Side-chain swaps in a nanobody against a DUF1540 protein

The starting design was a 124-residue nanobody, modelled with all three CDRs and part of its framework against the loops of a DUF1540 domain-containing protein from Fusobacteriaceae.

Target sequence: MKMSQVLDCDAVNCIYNKDKKCHTLAVNIGDKEPLCDTFMTGASKGGFDDVIGGVGSCKVSECSFNKSYECMSTGVHMSIVGDHVDCKTYHKK

Starting nanobody: EVQLVESGGRLVRTGGSLRLSCAASGFTSSINAVGWFRQAPGKEREVVAAISVGIGRTWHADFVKGRFTISRDNAKNTVYLQMNSLKPEDTAVYYCAAHVSYSSVSPGDPDVYWGQGTQVTVSS

Predicted structure:
Amino acid sequence: MKMSQVLDCDAVNCIYNKDKKCHTLAVNIGDKEPLCDTFMTGASKGGFDDVIGGVGSCKVSECSFNKSYECMSTGVHMSIVGDHVDCKTYHKK
Amino acid sequence: EVQLVESGGRLVRTGGSLRLSCAASGFTSSINAVGWFRQAPGKEREVVAAISVGIGRTWHADFVKGRFTISRDNAKNTVYLQMNSLKPEDTAVYYCAAHVSYSSVSPGDPDVYWGQGTQVTVSS
């Protein structure tokens, strides 16, 4: 089964962000906001230059796309909000 | 630290099948996802497939089109790449790589760990 891809992320201060793309293998979406638990800032970039990551897991059971900790959307948009990165594709059931 | 060791690469005929293994050791609870990559002579390294640790969701590059399947054995901390219908263009060194979780990264520590690679050669 295919991961839902991170279509874009505007958190340009994340070590995995290059040109508004997420260069991880997978991200984890945590509770509340919904929150990107993989977000990290630092002095140098990390991740994989030739990879666009997907949603590896999502704990937000209130999201209509969530099925058994999986994101069933066709893709997600991530955005920085304050000092967090949130999933903007979230849709309350 | 995380260590990754690939195995299973060998010479195989066109149309043949091969299964690669990526055994993880060390601080394996920190691993968030594992990917398979390959690099042919004179070409840039390219991602082949990835699997999330935990739920086991997968992603495969379009150029493998159902010929390759990534999987994971949770009990053994081992990730596999099943390669079927092999072609000469699949000839490459195959590497596995692990992306470690944010909470496990100390300043100065890498967020990505690579294996040393295993050679796959597909003959005509």

Every structure and binding effect described here was computed, not measured. Numbering is sequential along each chain and follows no antibody scheme.

The binder's Ala33, Phe37 and Ala50 gathered around target Leu25, while its Phe37, Ala97, Val112 and Trp114 met target Phe48. CDR2 reached the target's N-terminus and Glu70, and CDR3 covered its Tyr16 and Met40. Each candidate carried binder swaps made on the best design so far, the baseline.

The first candidate was p.Ser52Ala/p.His99Gln. Ser52 had rested on target Gly56, while His99 hydrogen-bonded to target Tyr16 and touched Thr24, Leu25 and Phe48. According to the prediction, the pair made the binder better at holding the target, and it became the baseline. Gln99 traded the Tyr16 bond for hydrogen bonds to the target backbone at Leu25 and Ala26. Its flexible amide may suit that loop, though the swaps were not separated.

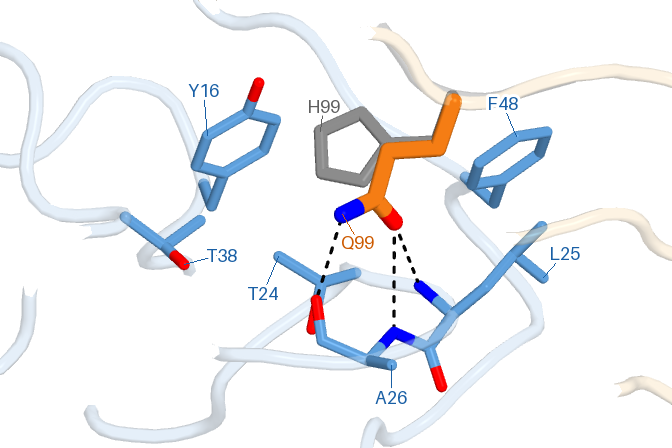
The p.His99Gln swap, old side chain gray and new orange, with target Tyr16, Leu25, Ala26 and Phe48 in blue. Throughout, dashed lines are the polar contacts of just the one model drawn; the text follows the consensus of the predictions, so the two can differ.

Next came p.Arg57Asp/p.Asp111Pro/p.Val112Leu. Arg57 had formed a salt bridge with target Glu70, Asp111 bonded to the target's Gly47 backbone, and Val112 met its Gly47 and Phe48. The modelled interaction was preserved, and the baseline stayed. Asp57 put like charge beside Glu70, Pro111 lay against target Ile15 and Tyr16, and Leu112 kept valine's partners. New packing may have offset the lost polar contacts.

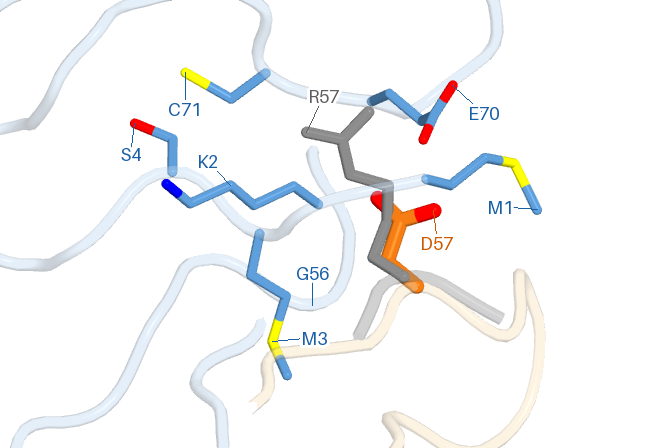
The p.Arg57Asp swap beside target Met1, Met3 and Glu70.

In p.Val34Ile/p.Ala52Arg, the valine had only grazed target Leu25 and the alanine sat on target Gly56. Predicted binding weakened. Ile34 remained peripheral, and Arg52 added a hydrogen bond to target Asn28, which perhaps did not repay the cost of accommodating a long, charged side chain.

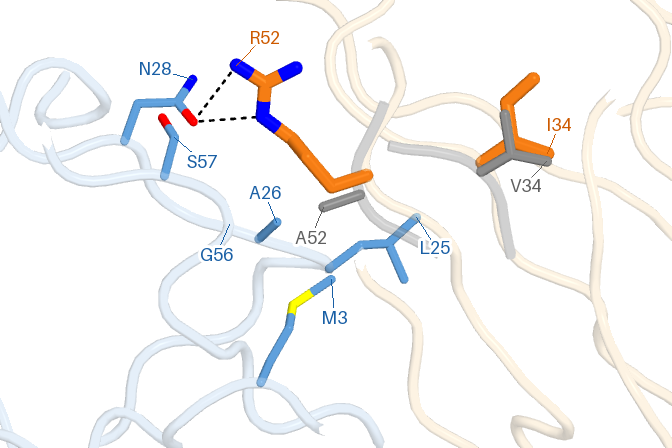
The p.Val34Ile/p.Ala52Arg swaps near target Leu25, Asn28 and Gly56.

The candidate p.Ala97Ile/p.Asp111Ile changed an alanine against target Phe48 and the aspartate bonded to target Gly47. Computed binding fell far below the baseline. No reliable pose emerged, so crowding of Phe48 by the branched Ile97 is only a guess.

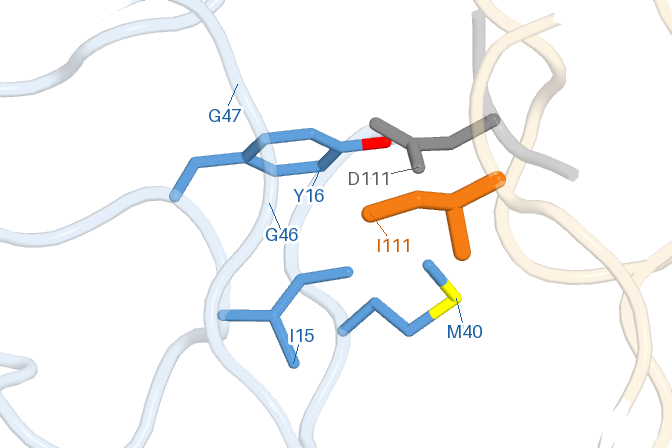
The p.Asp111Ile swap with target Ile15, Tyr16 and Gly47.

Before p.Ile55Phe/p.Arg57Lys/p.Thr58Ser, Ile55 touched target Ser57 and Tyr69, Arg57 paired with target Glu70, and Thr58 skimmed the target's N-terminus. The prediction made this binder no better or worse at holding on. Phe55 retained only Tyr69 and Ser58 stayed marginal, but Lys57 kept the salt bridge, consistent with a conservative exchange.

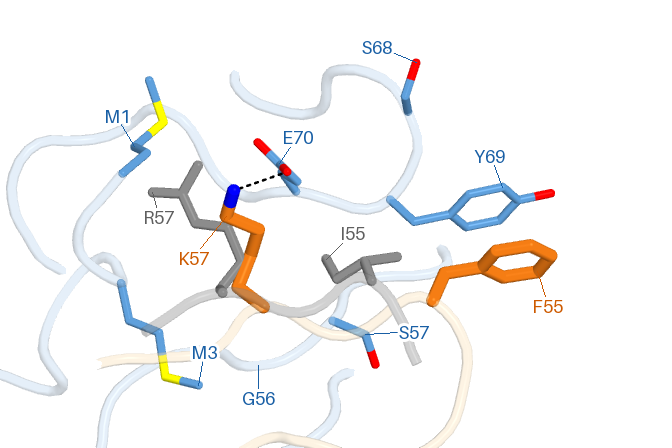
The p.Ile55Phe/p.Arg57Lys swaps near target Ser57, Tyr69 and Glu70.

With p.Ala33Leu/p.Tyr102Thr, the affected contacts were to target Leu25 and Met40, respectively. Once both swaps were made, the predicted interaction was severely undermined. The complex could not be placed with confidence, leaving no contacts to interpret, though leucine may have been too large beside Leu25.

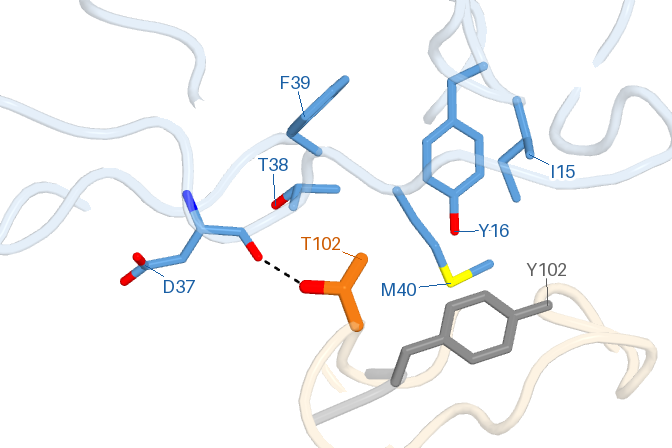
The p.Tyr102Thr swap with target Asp37, Phe39 and Met40.

In p.Val100Leu/p.Tyr102Lys/p.Pro107Ser, Val100 had brushed target Tyr16, Tyr102 lay on target Met40, and Pro107 had no lasting partner. Predicted binding improved, and all three were carried into the baseline. Lys102 kept the Met40 contact and hydrogen-bonded to the target's Phe39 backbone, while the other two gained nothing visible. Lysine's aliphatic stem and terminal amine could explain the gain, but it was not tested alone.

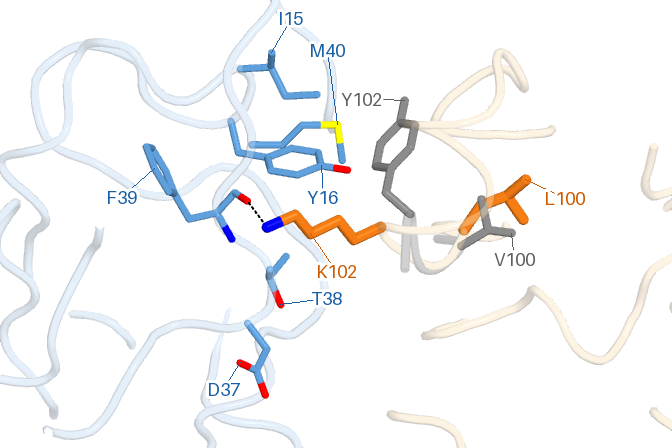
The p.Val100Leu/p.Tyr102Lys swaps beside target Tyr16, Phe39 and Met40.

The pair p.Asn32Glu/p.Val112His replaced an asparagine bonded to target Asn28 and the Ala26 backbone, and a valine on target Phe48. Computed binding was flat against the new baseline. Glu32 lost both hydrogen bonds and His112 stayed on Phe48, suggesting that those bonds were dispensable here.

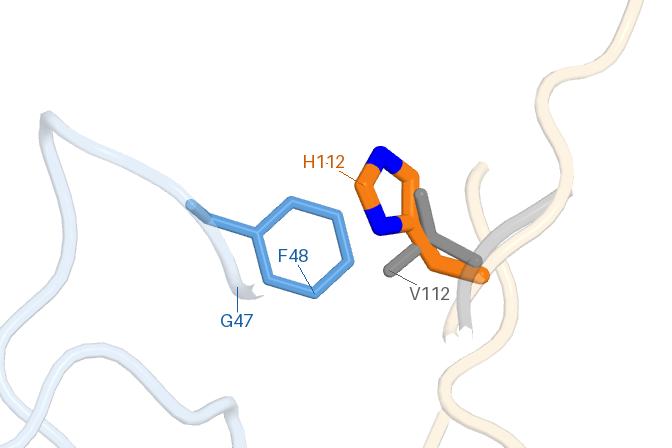
The p.Val112His swap beside target Gly47 and Phe48.

Then p.Ala52Asn/p.Gln99Glu/p.Asp111Pro altered the contact with target Gly56 and the bonds to the target backbone at Leu25, Ala26 and Gly47. The binder was predicted to hold far less well. Asn52 bonded to target Asn28, Glu99 gained a bond to target Thr24 but lost Ala26, and Pro111 hardly engaged. Glutamate lacks glutamine's amide donor, which may have mattered against backbone carbonyls.

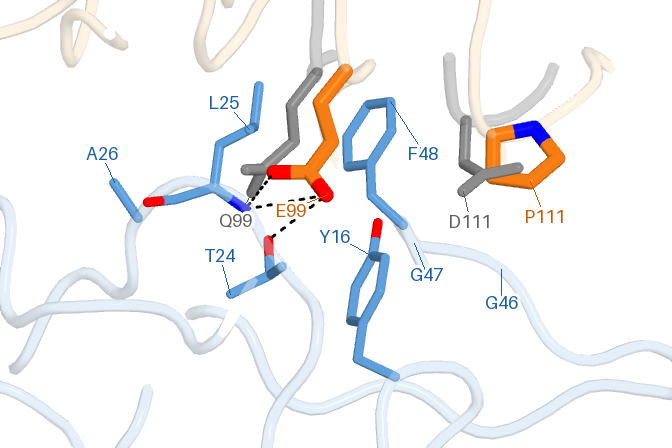
The p.Gln99Glu/p.Asp111Pro swaps among target Tyr16, Thr24, Ala26 and Gly47.

For p.Asn32His/p.Ala33Leu/p.Asp111Leu, the old target partners were Ala26 and Asn28, then Leu25, then Tyr16, Gly46 and Gly47. The modelled interaction was badly undermined. His32 kept Asn28, Leu33 kept Leu25, and Leu111 met target Tyr16 and Met40, but the pose shifted and CDR2 lost several contacts. Extra bulk at binder position 33 may have displaced the nanobody.

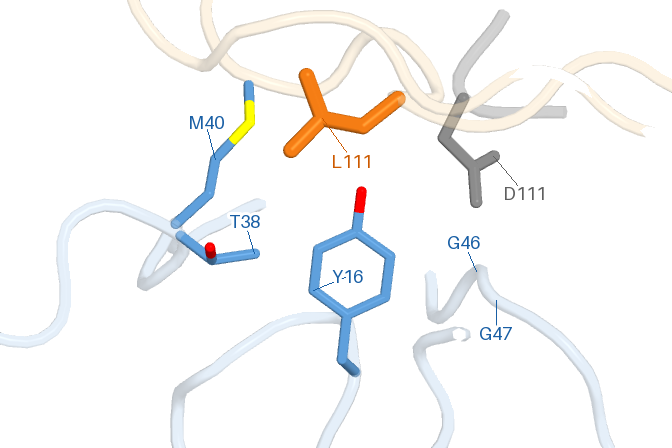
The p.Asp111Leu swap with target Tyr16, Met40 and Gly47.

In p.Ile51Phe/p.Arg57Lys, the isoleucine had scarcely reached target Met3, while the arginine met target Met1, Met3 and Glu70. Predicted binding was essentially unchanged. Phe51 found no steady partner, and Lys57 kept Met3 and the salt bridge, so its loss of Met1 apparently cost little.

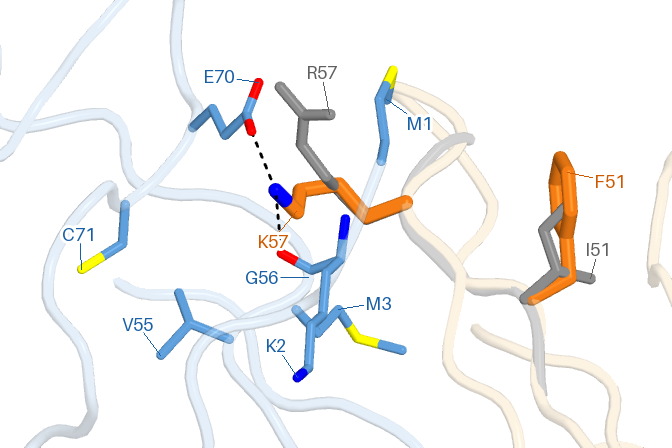
The p.Ile51Phe/p.Arg57Lys swaps near target Met1, Met3 and Glu70.

The candidate p.Arg57Lys/p.Thr58Ser/p.Asp111Thr changed the partners of target Glu70 and Gly47, plus Thr58, whose backbone now paired with target Met1 and Met3. Computed binding went down. Lys57 held the salt bridge, but Ser58 lost the backbone pairing and Thr111 left Gly47 for target Ile15 and Met40. Binder Lys102 also lost its hydrogen bond, and these losses probably added up.

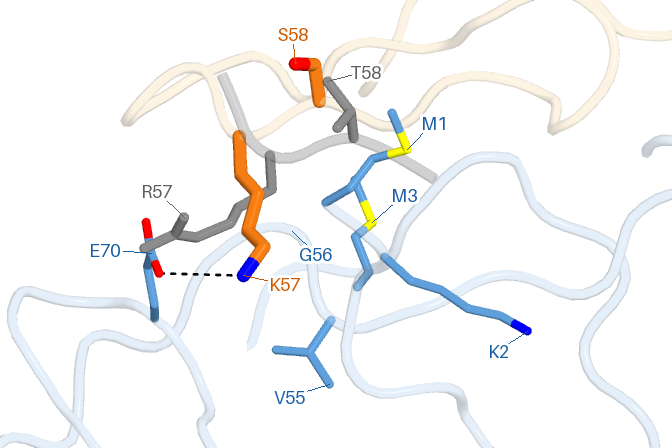
The p.Arg57Lys/p.Thr58Ser swaps beside target Met1, Met3 and Glu70.

Before p.Ile55Pro/p.Gly56Leu/p.Leu100Val, Ile55 covered target Ser57, Tyr69 and Glu70, the binder's Gly56 had no regular contact, and Leu100 grazed target Tyr16. According to the prediction, the swaps loosened the binder's hold. Pro55 reached only target Gly56 and Ser57, the other two added nothing, and binder Asn32 lost its bonds. Adding proline while removing glycine may have reshaped CDR2.

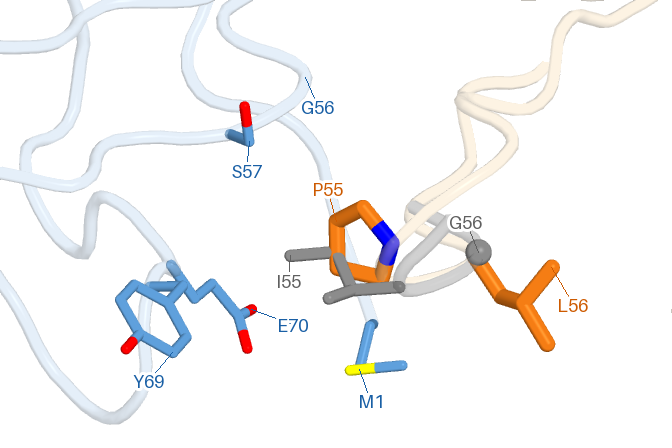
The p.Ile55Pro/p.Gly56Leu swaps near target Gly56, Ser57 and Tyr69.

Next, p.Asn32Leu/p.Ala33Val/p.Ile55Val replaced the partners of target Ala26 and Asn28, of Leu25, and of the Tyr69 patch. The computed interaction was greatly undermined. Leu32 lost asparagine's hydrogen bonds and Val55 no longer reached target Glu70. Val33 still touched Leu25, but binder Gln99 came off it, again hinting at crowding there.

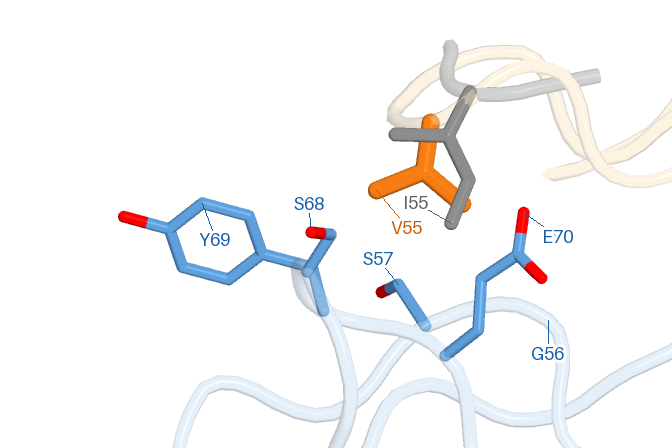
The p.Ile55Val swap with target Ser57, Tyr69 and Glu70.

In p.Trp59Val/p.Gln99Tyr/p.Val112Met, Trp59 had lain against target Met3 and Val51 and, like Gln99, bonded to the target's Leu25 backbone. Val112 touched target Phe48. Predicted binding weakened sharply, with no trustworthy pose to inspect. Replacing both backbone-bonding side chains at once is a plausible cause.

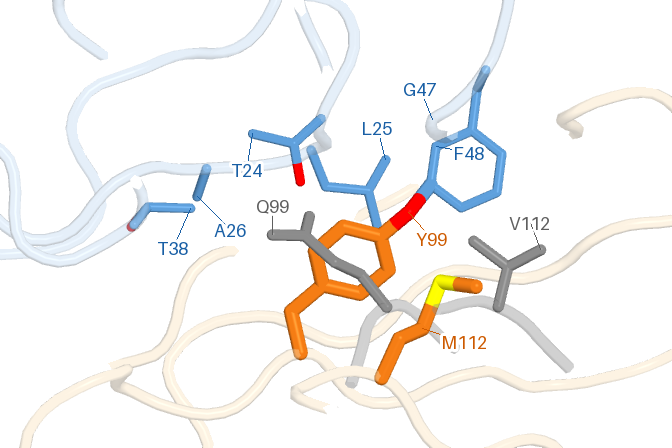
The p.Gln99Tyr/p.Val112Met swaps with target Leu25, Ala26 and Phe48.

The pair p.Lys102Leu/p.Asp111Ile exchanged residues bonded to the target backbone at Phe39 and Gly47. Modelled binding dropped far below the baseline. Leu102 made only glancing contact with target Asp37 and Met40, while Ile111 settled on target Ile15 and Tyr16. Neither side chain can hydrogen-bond, and their packing apparently did not compensate.

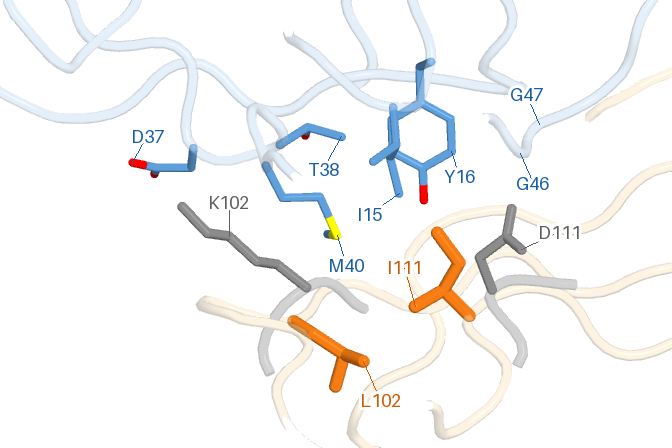
The p.Lys102Leu/p.Asp111Ile swaps among target Ile15, Tyr16, Met40 and Gly47.

With p.Ile55Tyr/p.Arg57Lys/p.Asp111Arg, the old target partners included Tyr69, Glu70 and Gly47, respectively. The prediction made the binder worse at holding the target. Tyr55 stayed on Tyr69 and Lys57 kept the salt bridge, but Arg111 lost the Gly47 bond and made little contact, so the charge reversal seems the likeliest cause.

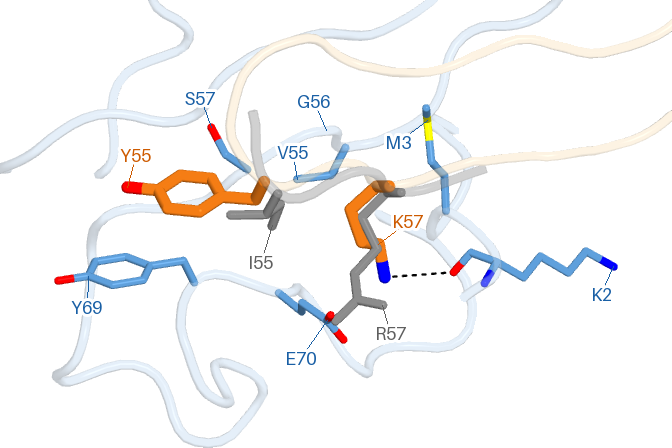
The p.Ile55Tyr/p.Arg57Lys swaps near target Met3, Tyr69 and Glu70.

The candidate p.Ala50Pro/p.Ile55Thr/p.Val112Tyr changed residues resting on target Leu25, the Tyr69 patch and Phe48. Once the swaps were made, the predicted interaction was undermined. Pro50 and Tyr112 kept their partners, while Thr55 bonded to the target's Gly56 backbone but left its Tyr69 and Glu70. Lost packing, or strain from proline in a strand, may have been responsible.

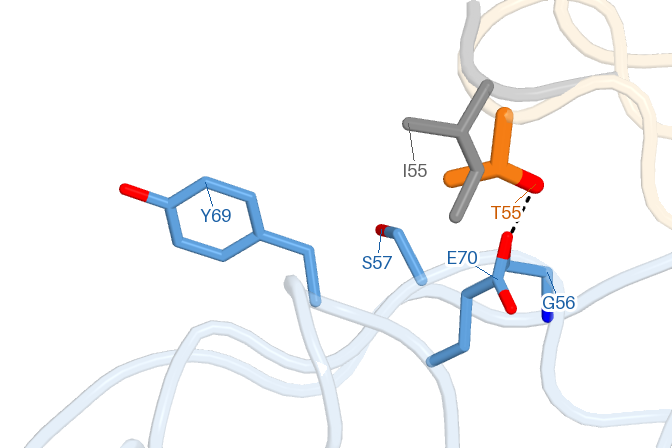
The p.Ile55Thr swap beside target Gly56, Ser57 and Tyr69.

In p.Ala52Leu/p.Thr58Ser/p.Val112Phe, the original residues had met target Gly56, the N-terminal backbone and Phe48. Computed binding was greatly weakened. Leu52 stayed on Gly56 and Phe112 spread onto target Tyr16 and Gly47, but Ser58 disengaged, and binder Asn32, Ala50 and Ile55 each lost a contact. The added bulk may have pried neighbouring residues away.

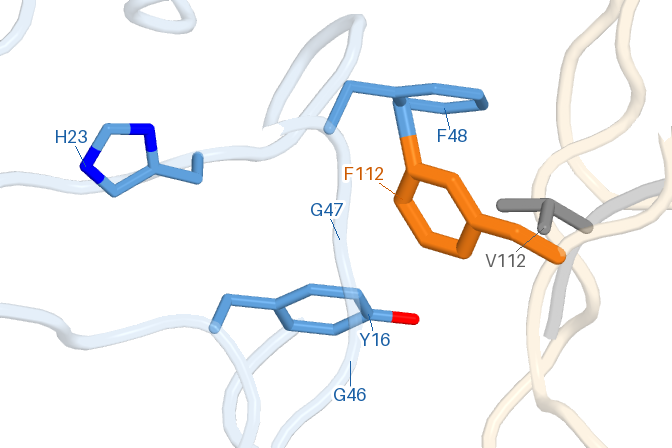
The p.Val112Phe swap with target Tyr16, Gly47 and Phe48.

The best design overall was p.Ser52Ala/p.His99Gln/p.Val100Leu/p.Tyr102Lys/p.Pro107Ser. Its predicted binding was far better than the start's, and its interface was modelled with moderate confidence.

Final nanobody: EVQLVESGGRLVRTGGSLRLSCAASGFTSSINAVGWFRQAPGKEREVVAAIAVGIGRTWHADFVKGRFTISRDNAKNTVYLQMNSLKPEDTAVYYCAAQLSKSSVSSGDPDVYWGQGTQVTVSS

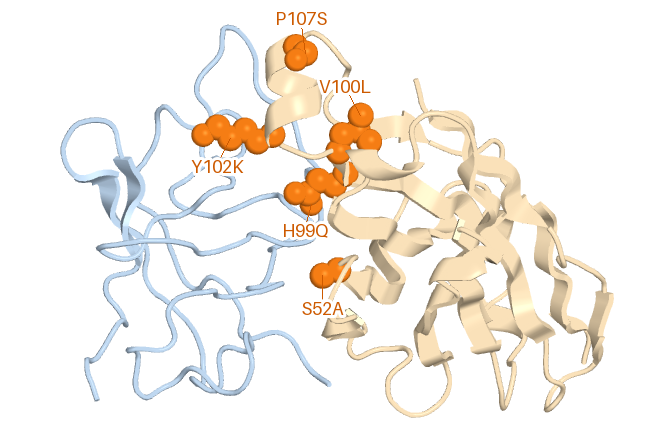
The final complex, target pale blue and binder pale orange, with side chains that differ from the start as orange spheres.

The predictions favored a binder that fitted closely around target Leu25 and Phe48 and hydrogen-bonded to the backbone of the target's loops. On the binder, that meant aromatic Phe37, Trp59 and Trp114 alongside alanines at 33, 50, 52 and 97, with a sizeable hydrophobic residue at 55 for target Tyr69. The preferred polar residues were Gln99 for target Leu25 and Ala26, Lys102 for target Phe39 and Met40, and Asp111 for target Gly47, although proline at 111 was tolerated once. Binder Thr58 supplied backbone pairing with the target's N-terminus.

Binder positions 57 and 112 were more forgiving, each accepting different side chains in candidates with unchanged predicted binding. The predictions disfavored bulk at 33, 52 and 97, proline at 50 or 55, glutamate or tyrosine at 99, and leucine or isoleucine in place of the polar residues at 102 and 111. Because every candidate combined swaps, each of these preferences remains an inference.